Interviewer: We start with a nanobody against MazF, a toxin and transcriptional modulator from Euryarchaeota.

The target is: MTRGDIWLVDLTDAKGHEQRGTRPAIVVGGANGLTLVVPLTSTMSSARFSHTCIISPTRHNGLDVDSVALVFQIVALDRARFRHRIGAVGEPHRLAIVALIRDLLGLD

The starting design is: EVQLVESGGGLVQPGGSLRLSCAASGFTFSKSVMSWVRQAPGKGLEWIGRIYRSGITQYNPSLKSLVTISRDNSKNTLYLQMNSLRAEDTATYYCAREELILEPIILFQGKQKIYWGQGTTVTVSS

In silico complex, binder last:
């Protein structure tokens, strides 16, 4: 797994309910056996929230529809949650996402 | 107490340009995410765009060629530049502060608290 890769991942809901749905997610980092990801949604109204970024389909990112990267939902996941790689974001989107992560963390 | 006071609205002809200002007080403006939202008569709120503390901007895709958001942290002032105005841009324009509220422990399950200005009215008419 490399920064900028998009994988289908299993996510659980906040109430301890295990959701069996897979979602695309962008790999942004990792340490100590965990991989840090930004989940994607096809719910385009999410783009109105701060710390989000629209990602359109490209030949290389494996997306079928316009998606919103939910940077404010950044999460570290165990490798067991990663199904398969579908592609990668280009450098402009990767850099935009990193800038939003810096802002989320209060970094200059 | 958070205060946001918009100014610069008025009557403008189609094709014209206008710059709105928002004077901010009661919070640390330079560390805040700020946004513009508008409401046309009889319609719902339409998000225009936002500017992050770093100066990065994001725009509603349908408006991005028509507007520019900027900030002057030394004056605690947010700006909206609008160009090539049309009758459908007639609306009340609101300045807003977006405060991210993080849940404490498990995930960035943030919520947005929005502090609104009073609004300034822009009318685009011949």
């Amino acid at each position: 797994m490399t920064r900028g890769d998009i994988w289908l991942v299993d996510l659980t809901d906040a109430k301890g309910h295990e959701q069996r749905g897979t979602r695309p997610a962008i790999v942004v980092g990792g340490a100590n056996g965990l991989t840090l990801v930004v989940p994607l949604t096809s719910t385009m109204s999410s783009a109105r929230f701060s710390h989000t970024c629209i990602i359109s389909p490209t030949r290389h990112n494996g997306l079928d529809v316009d998606s919103v990267a939910l940077v404010f939902q950044i999460v570290a996941l165990d490798r067991a949650r990663f199904r398969h790689r579908i592609g990668a974001v280009g450098e402009p989107h990767r850099l935009a996402i990193v800038a939003l992560i810096r802002d989320l963390l209060g970094l200059d | 107490e958070v205060q946001l006071v918009e100014s610069g609205g008025g009557l403008v002809q189609p094709g014209g340009s206008l710059r709105l200002s928002c004077a901010a007080s009661g919070f640390t403006f330079s560390k805040s995410v700020m946004s513009w939202v508008r409401q046309a008569p009889g319609k719902g709120l339409e998000w225009i765009g936002r500017i992050y503390r770093s100066g990065i901007t994001q725009y509603n895709p349908s408006l991005k060629s028509l507007v520019t958001i900027s900030r002057d942290n030394s004056k605690n002032t947010l700006y909206l530049q609008m160009n090539s105005l049309r009758a459908e841009d007639t609306a009340t324009y609101y300045c807003a502060r977006e405060e991210l509220i993080l849940e404490p422990i498990i995930l960035f399950q943030g919520k947005q608290k929005i502090y609104w200005g009073q609004g300034t009215t822009v009318t685009v008419s011949s």

How does it sit?

Designer: All structures and binding effects here are computed, not measured. Numbering runs sequentially along each chain, not by an antibody scheme. In the binder's CDR2, R50, Y52 and Q58 hydrogen-bond to the target backbone between R48 and T52, while R53 reaches target D103, G106 and D108. In CDR3, F108 rests against target I74 and L104, and Q112 hydrogen-bonds to target S50.

Interviewer: Binder R53 forms a salt bridge with target D108, and G110 grazes target F72. Which way do R53Y and G110Y push binding?

Designer: Downward, by prediction. Y53 hydrogen-bonds to target D108 and Y110 lies against target F72 and Q73, but the salt bridge goes, as does Q112's bond to target S50. Those losses may outweigh the added contact.

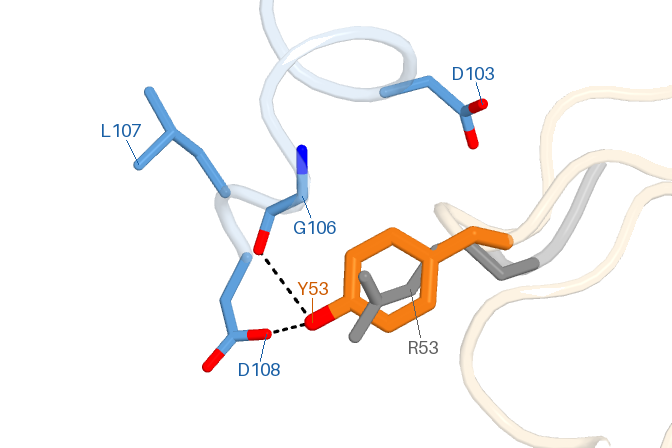
R53Y, with the old side chain gray, the new one orange, and target D103, G106, L107 and D108 blue. In every panel, a dashed line is a polar contact in that particular model; the text follows the consensus of the predictions, so the two can differ.

Interviewer: Binder S54 and I56 only brush target D103 and A99, respectively. Is the S54G, I56F variant worse at binding than the start?

Designer: No, it is predicted to be better, and both mutations carry forward. F56 covers target A96, A99 and L100, and R53's salt bridge moves to target D103. The ring plausibly suits that nonpolar helix face, though glycine may also help the loop settle.

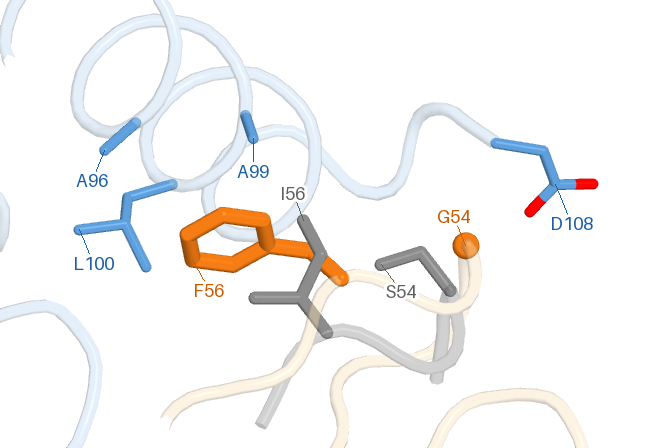
I56F and S54G with target A96, A99, L100 and D108.

Interviewer: Binder E103 has no lasting contact, and L107 skims target residues including Q73 and V75. Does the E103V, L107I variant gain or lose affinity against the best design so far?

Designer: Neither; predicted affinity is conserved, and the pair is not kept. V103 stays unengaged and I107 just grazes target Q73, suggesting both positions are peripheral.

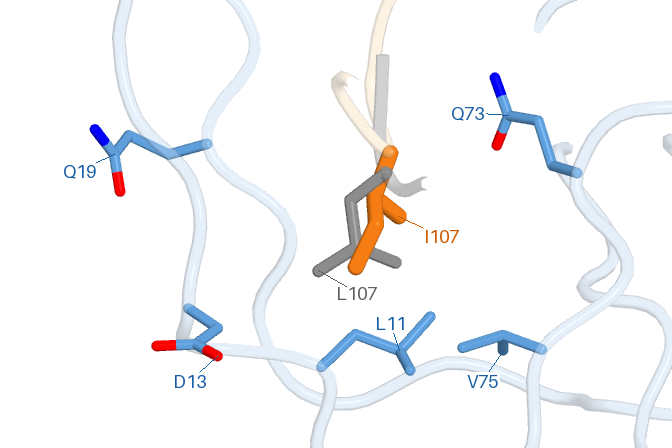
L107I with target L11, Q19, Q73 and V75.

Interviewer: Binder Y52 bonds to target H51's backbone, while binder L107 and G110 make glancing contacts. Does the Y52F, L107N, G110A variant bind more tightly?

Designer: No, modelled binding is weaker. N107 disengages and A110 meets target F72. F52 keeps the ring's packing but loses the hydrogen bond, so the missing hydroxyl is one possible cause.

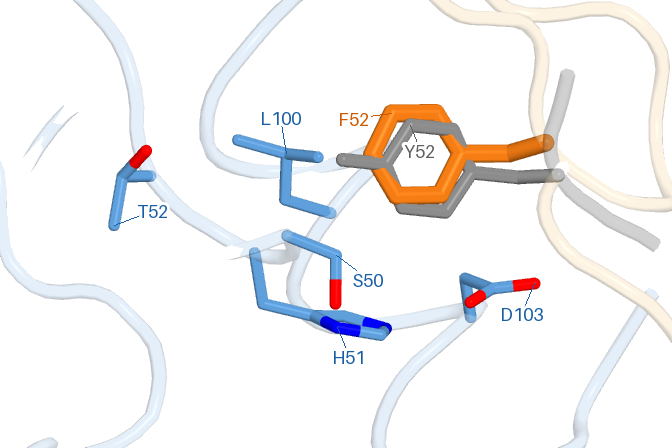
Y52F with target S50, H51, L100 and D103.

Interviewer: Binder R50 bonds to target R48's backbone, and Y52 nestles among target S50, H51, L100 and D103. How does the R50Y, Y52W variant compare in affinity?

Designer: It is predicted to fall far short, with no reliable placement on the target. Bulkier rings may not fit this snug site.

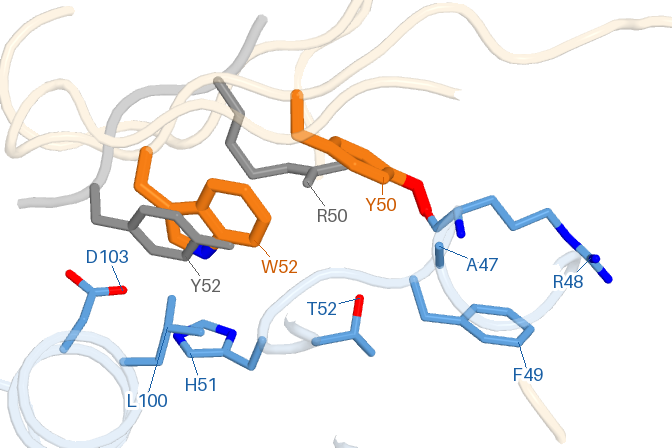
Y52W and R50Y with target R48, F49, H51 and L100.

Interviewer: Binder R50 also leans on target S50, while V33 grazes target H51 and Q109 grazes target F72. Where do V33I, R50H and Q109S send binding?

Designer: Sharply downward in the model. H50 keeps the backbone bond, but the binder shifts, S109 disengages, and Y52 and R53 lose contacts with target D103. Shorter histidine may draw CDR2 away from that helix.

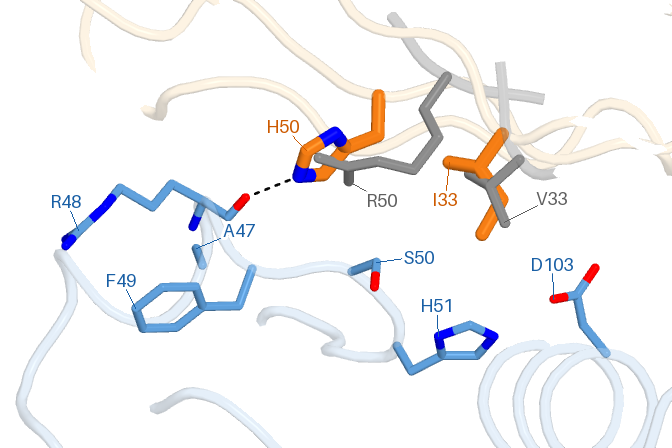
R50H and V33I with target R48, F49, S50 and H51.

Interviewer: Binder F56 covers the target helix, and F108 now meets target E18 and bonds through its backbone to target Q73. Is the F56I, F108L variant worse at binding?

Designer: Yes, far worse by prediction. I56 reaches only target A99, and L108 hardly meets target Q73. Lost packing at either position could be responsible.

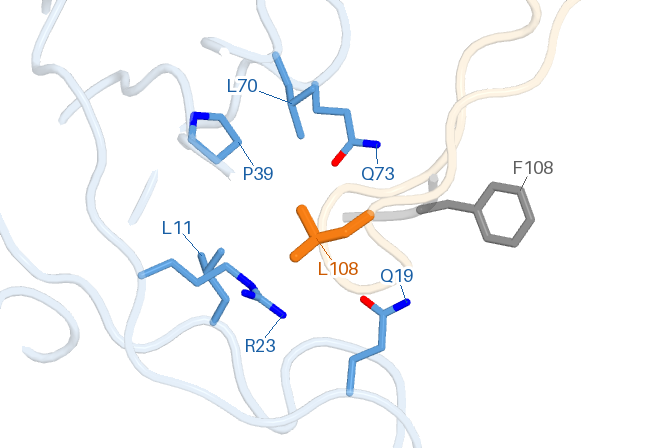
F108L with target L11, Q19 and Q73, the old binder laid onto the new pose.

Interviewer: Binder L107 lightly contacts target V75. Does combining L107V with F56I and F108L gain or lose affinity against the best design so far?

Designer: It loses much of its predicted affinity, and no dependable pose emerges. Valine apparently cannot rescue the other two mutations.

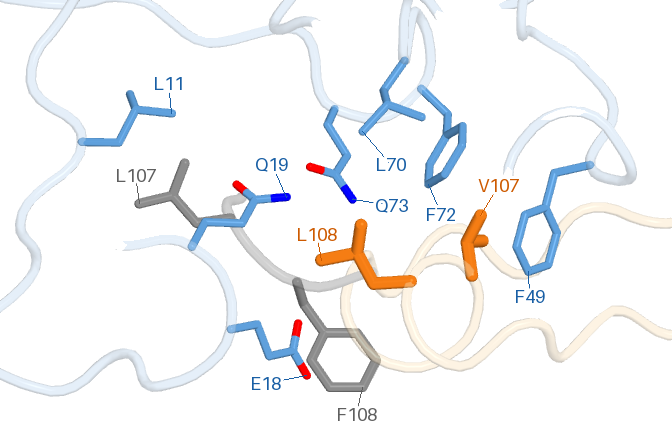
F108L and L107V with target E18, F72 and Q73, the variant laid onto the earlier pose.

Interviewer: Binder Y52 and F56 both contact target L100, and G110 skims target F72. Does the Y52D, F56I, G110V variant bind more tightly?

Designer: No, computed binding is far weaker, and the placement is uncertain. Losing both rings probably strips away packing, and aspartate may repel target D103.

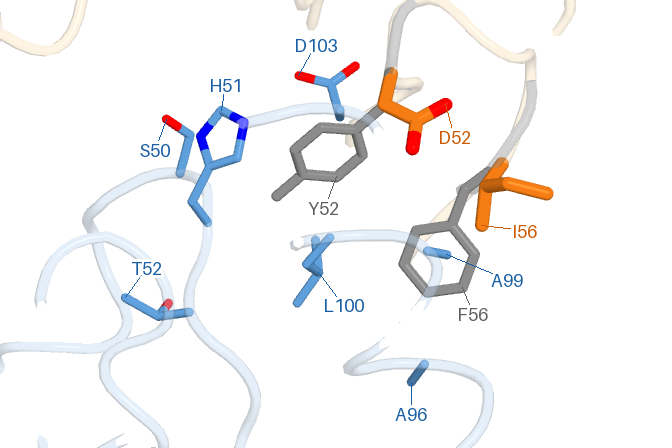
Y52D and F56I with target H51, A99, L100 and D103, the variant laid onto the earlier pose.

Interviewer: Binder F56 spans target A96 to L100, while Q109 brushes target F72 and Q73. How does the F56V, Q109K variant compare?

Designer: Its predicted affinity falls far short. K109 stays marginal, and V56 scarcely reaches target A99. Valine seems too small to cover the patch.

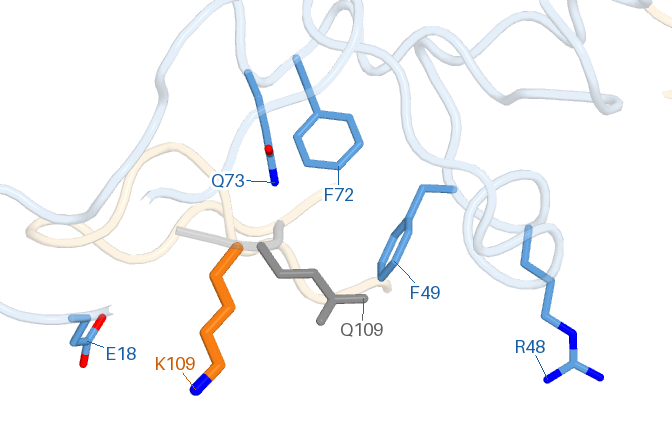
Q109K with target E18, F49, F72 and Q73.

Interviewer: With binder R50 holding target R48's backbone and Q109 skimming target Q73, which way do R50K and Q109N push binding?

Designer: Steeply downward in the prediction, with no trustworthy pose. Lysine keeps the charge, so arginine's shape and bonding geometry may matter, although Q109N could contribute.

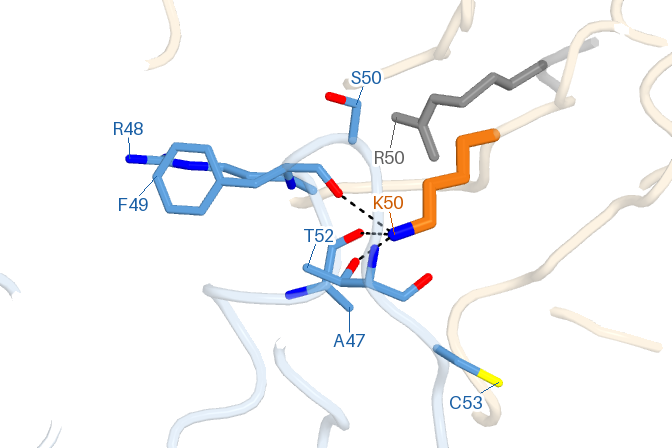
R50K with target A47, R48, F49 and S50.

Interviewer: Binder I106 rests on target V75, and G110 grazes target F49, F72 and Q73. Is the I106N, G110A variant worse at binding?

Designer: No, it is predicted to be better and becomes the best design so far. N106 lets go of the target, while A110 settles against target F49 and F72. Its methyl may fill a small gap, but G110A also appears in the weaker Y52F variant, so neither mutation earns sole credit.

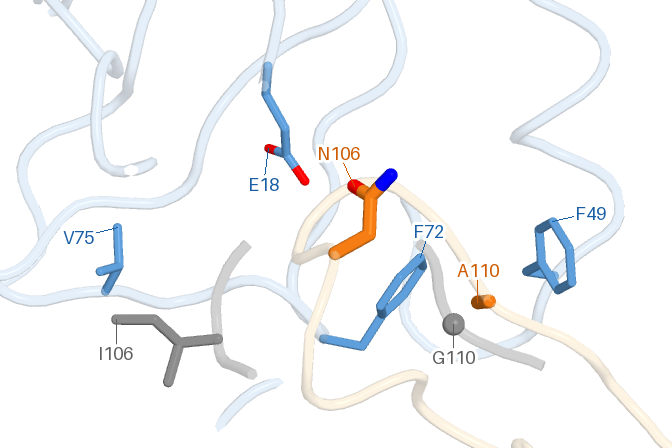
G110A and I106N with target F49, F72 and V75.

Interviewer: Binder S32 has no stable contact, and binder L107 now brushes target F72 and Q73. Does the S32Y, L107G variant gain or lose affinity?

Designer: Neither; computed affinity holds, and this variant is set aside. Y32 stays unengaged and G107 keeps the same faint contacts, so these side chains probably contribute little.

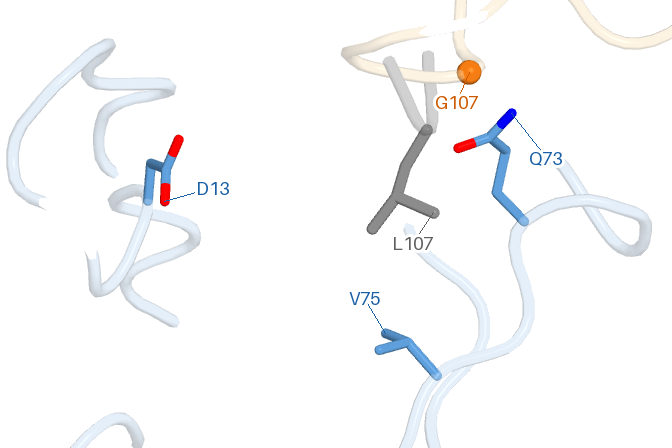
L107G with target D13, Q73 and V75.

Interviewer: Binder Y52 bonds to target H51, Q109 is now free, and Q112 meets target F49 and R48's backbone. Does the Y52K, Q109S, Q112D variant bind more tightly?

Designer: No, predicted binding is much weaker. Without a credible pose, contacts cannot explain it, though losing tyrosine's ring and hydroxyl is a reasonable suspect.

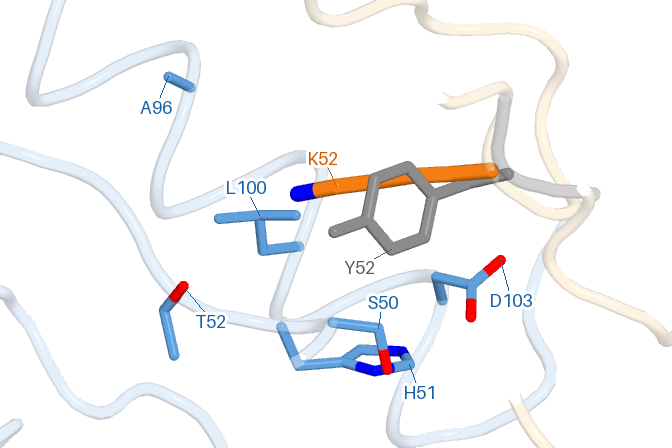
Y52K with target H51, L100 and D103, the variant laid onto the earlier pose.

Interviewer: Binder E98 skims target R48 and S50, and Q112 bonds to target R48's backbone. How does the E98T, Q112F variant compare?

Designer: It falls far short in modelled affinity. T98 only grazes target S50, F112 trades the bond for contact with target F72, and R53 loses hydrogen bonds to target D103 and G106. The new packing apparently cannot replace those polar contacts.

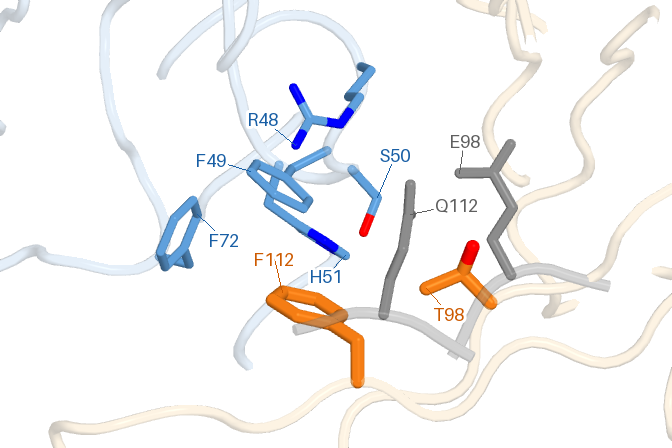
Q112F and E98T with target R48, F49, S50 and F72.

Interviewer: Binder R50 still engages target R48 and S50, while N106 has no regular partner. Where do R50W and N106P send binding?

Designer: Far downward, by prediction. W50 keeps the backbone bond, but the binder moves, parting F56 from target A99 and costing F108 its packing against target Q73. Tryptophan's bulk or proline's rigidity may force that shift.

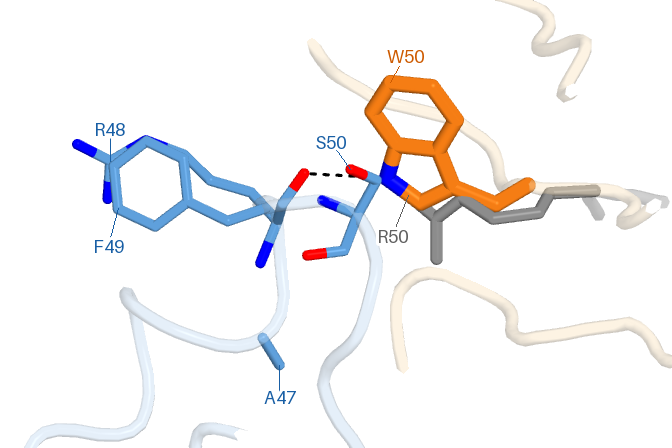
R50W with target A47, R48, F49 and S50.

Interviewer: Binder P104 has no lasting contact, L107 brushes target F72 and Q73, and F108 lies against target Q73 and bonds to it. Is the P104G, L107G, F108L variant worse at binding?

Designer: No, it is predicted to be better, and all three are kept. The contacts don't explain why: G104 is unengaged, and G107 and L108 only skim the target. The glycines might let CDR3 relax. This also points to F56I as the likelier problem in the earlier F108L variants.

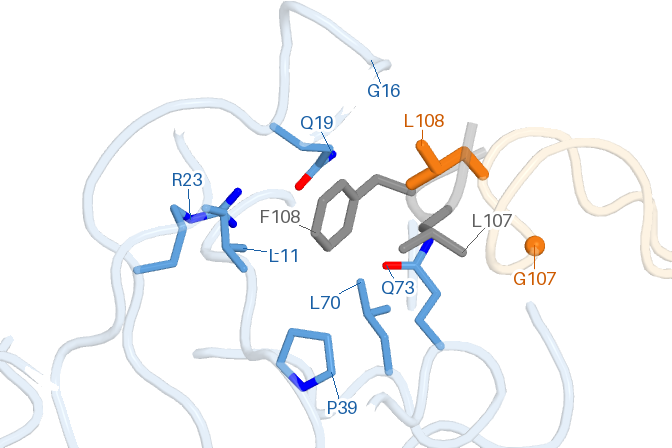
F108L and L107G with target L11, Q19, L70 and Q73.

Interviewer: Which design is best overall?

Designer: That one, predicted to bind far better than the start, with a confidently modelled interface. It carries S54G, I56F, P104G, I106N, L107G, F108L and G110A.

Its sequence is: EVQLVESGGGLVQPGGSLRLSCAASGFTFSKSVMSWVRQAPGKGLEWIGRIYRGGFTQYNPSLKSLVTISRDNSKNTLYLQMNSLRAEDTATYYCAREELILEGINGLQAKQKIYWGQGTTVTVSS

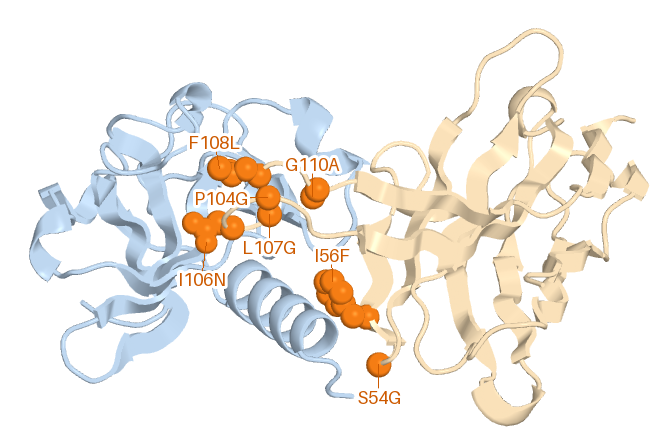
The final complex, with the target pale blue, the binder pale orange, and side chains that differ from the start as orange spheres.

Interviewer: What does this target want from a binder?

Designer: The predictions favor a CDR2 that pairs hydrogen bonds with aromatic packing. That means arginine at 50 for target R48's backbone, tyrosine at 52 for target H51 and the neighboring helix, and phenylalanine at 56 across target A96, A99 and L100. Binder R53 supplies a positive charge for target D103, and Q58 bonds to target T52's backbone.

In CDR3, they favor nonpolar contact around target F49 and F72, supplied by binder L100, L102 and a small A110, with glutamine at 112 bonding to target S50. Binder positions 104, 106, 107 and 108 can accept smaller or more polar residues in the right combination.

Because the mutations come in groups, individual roles remain inferences. Still, the predictions argue against replacing R50 or Y52 even conservatively, shrinking F56, removing R53's charge, or swapping Q112 for an acidic or aromatic residue.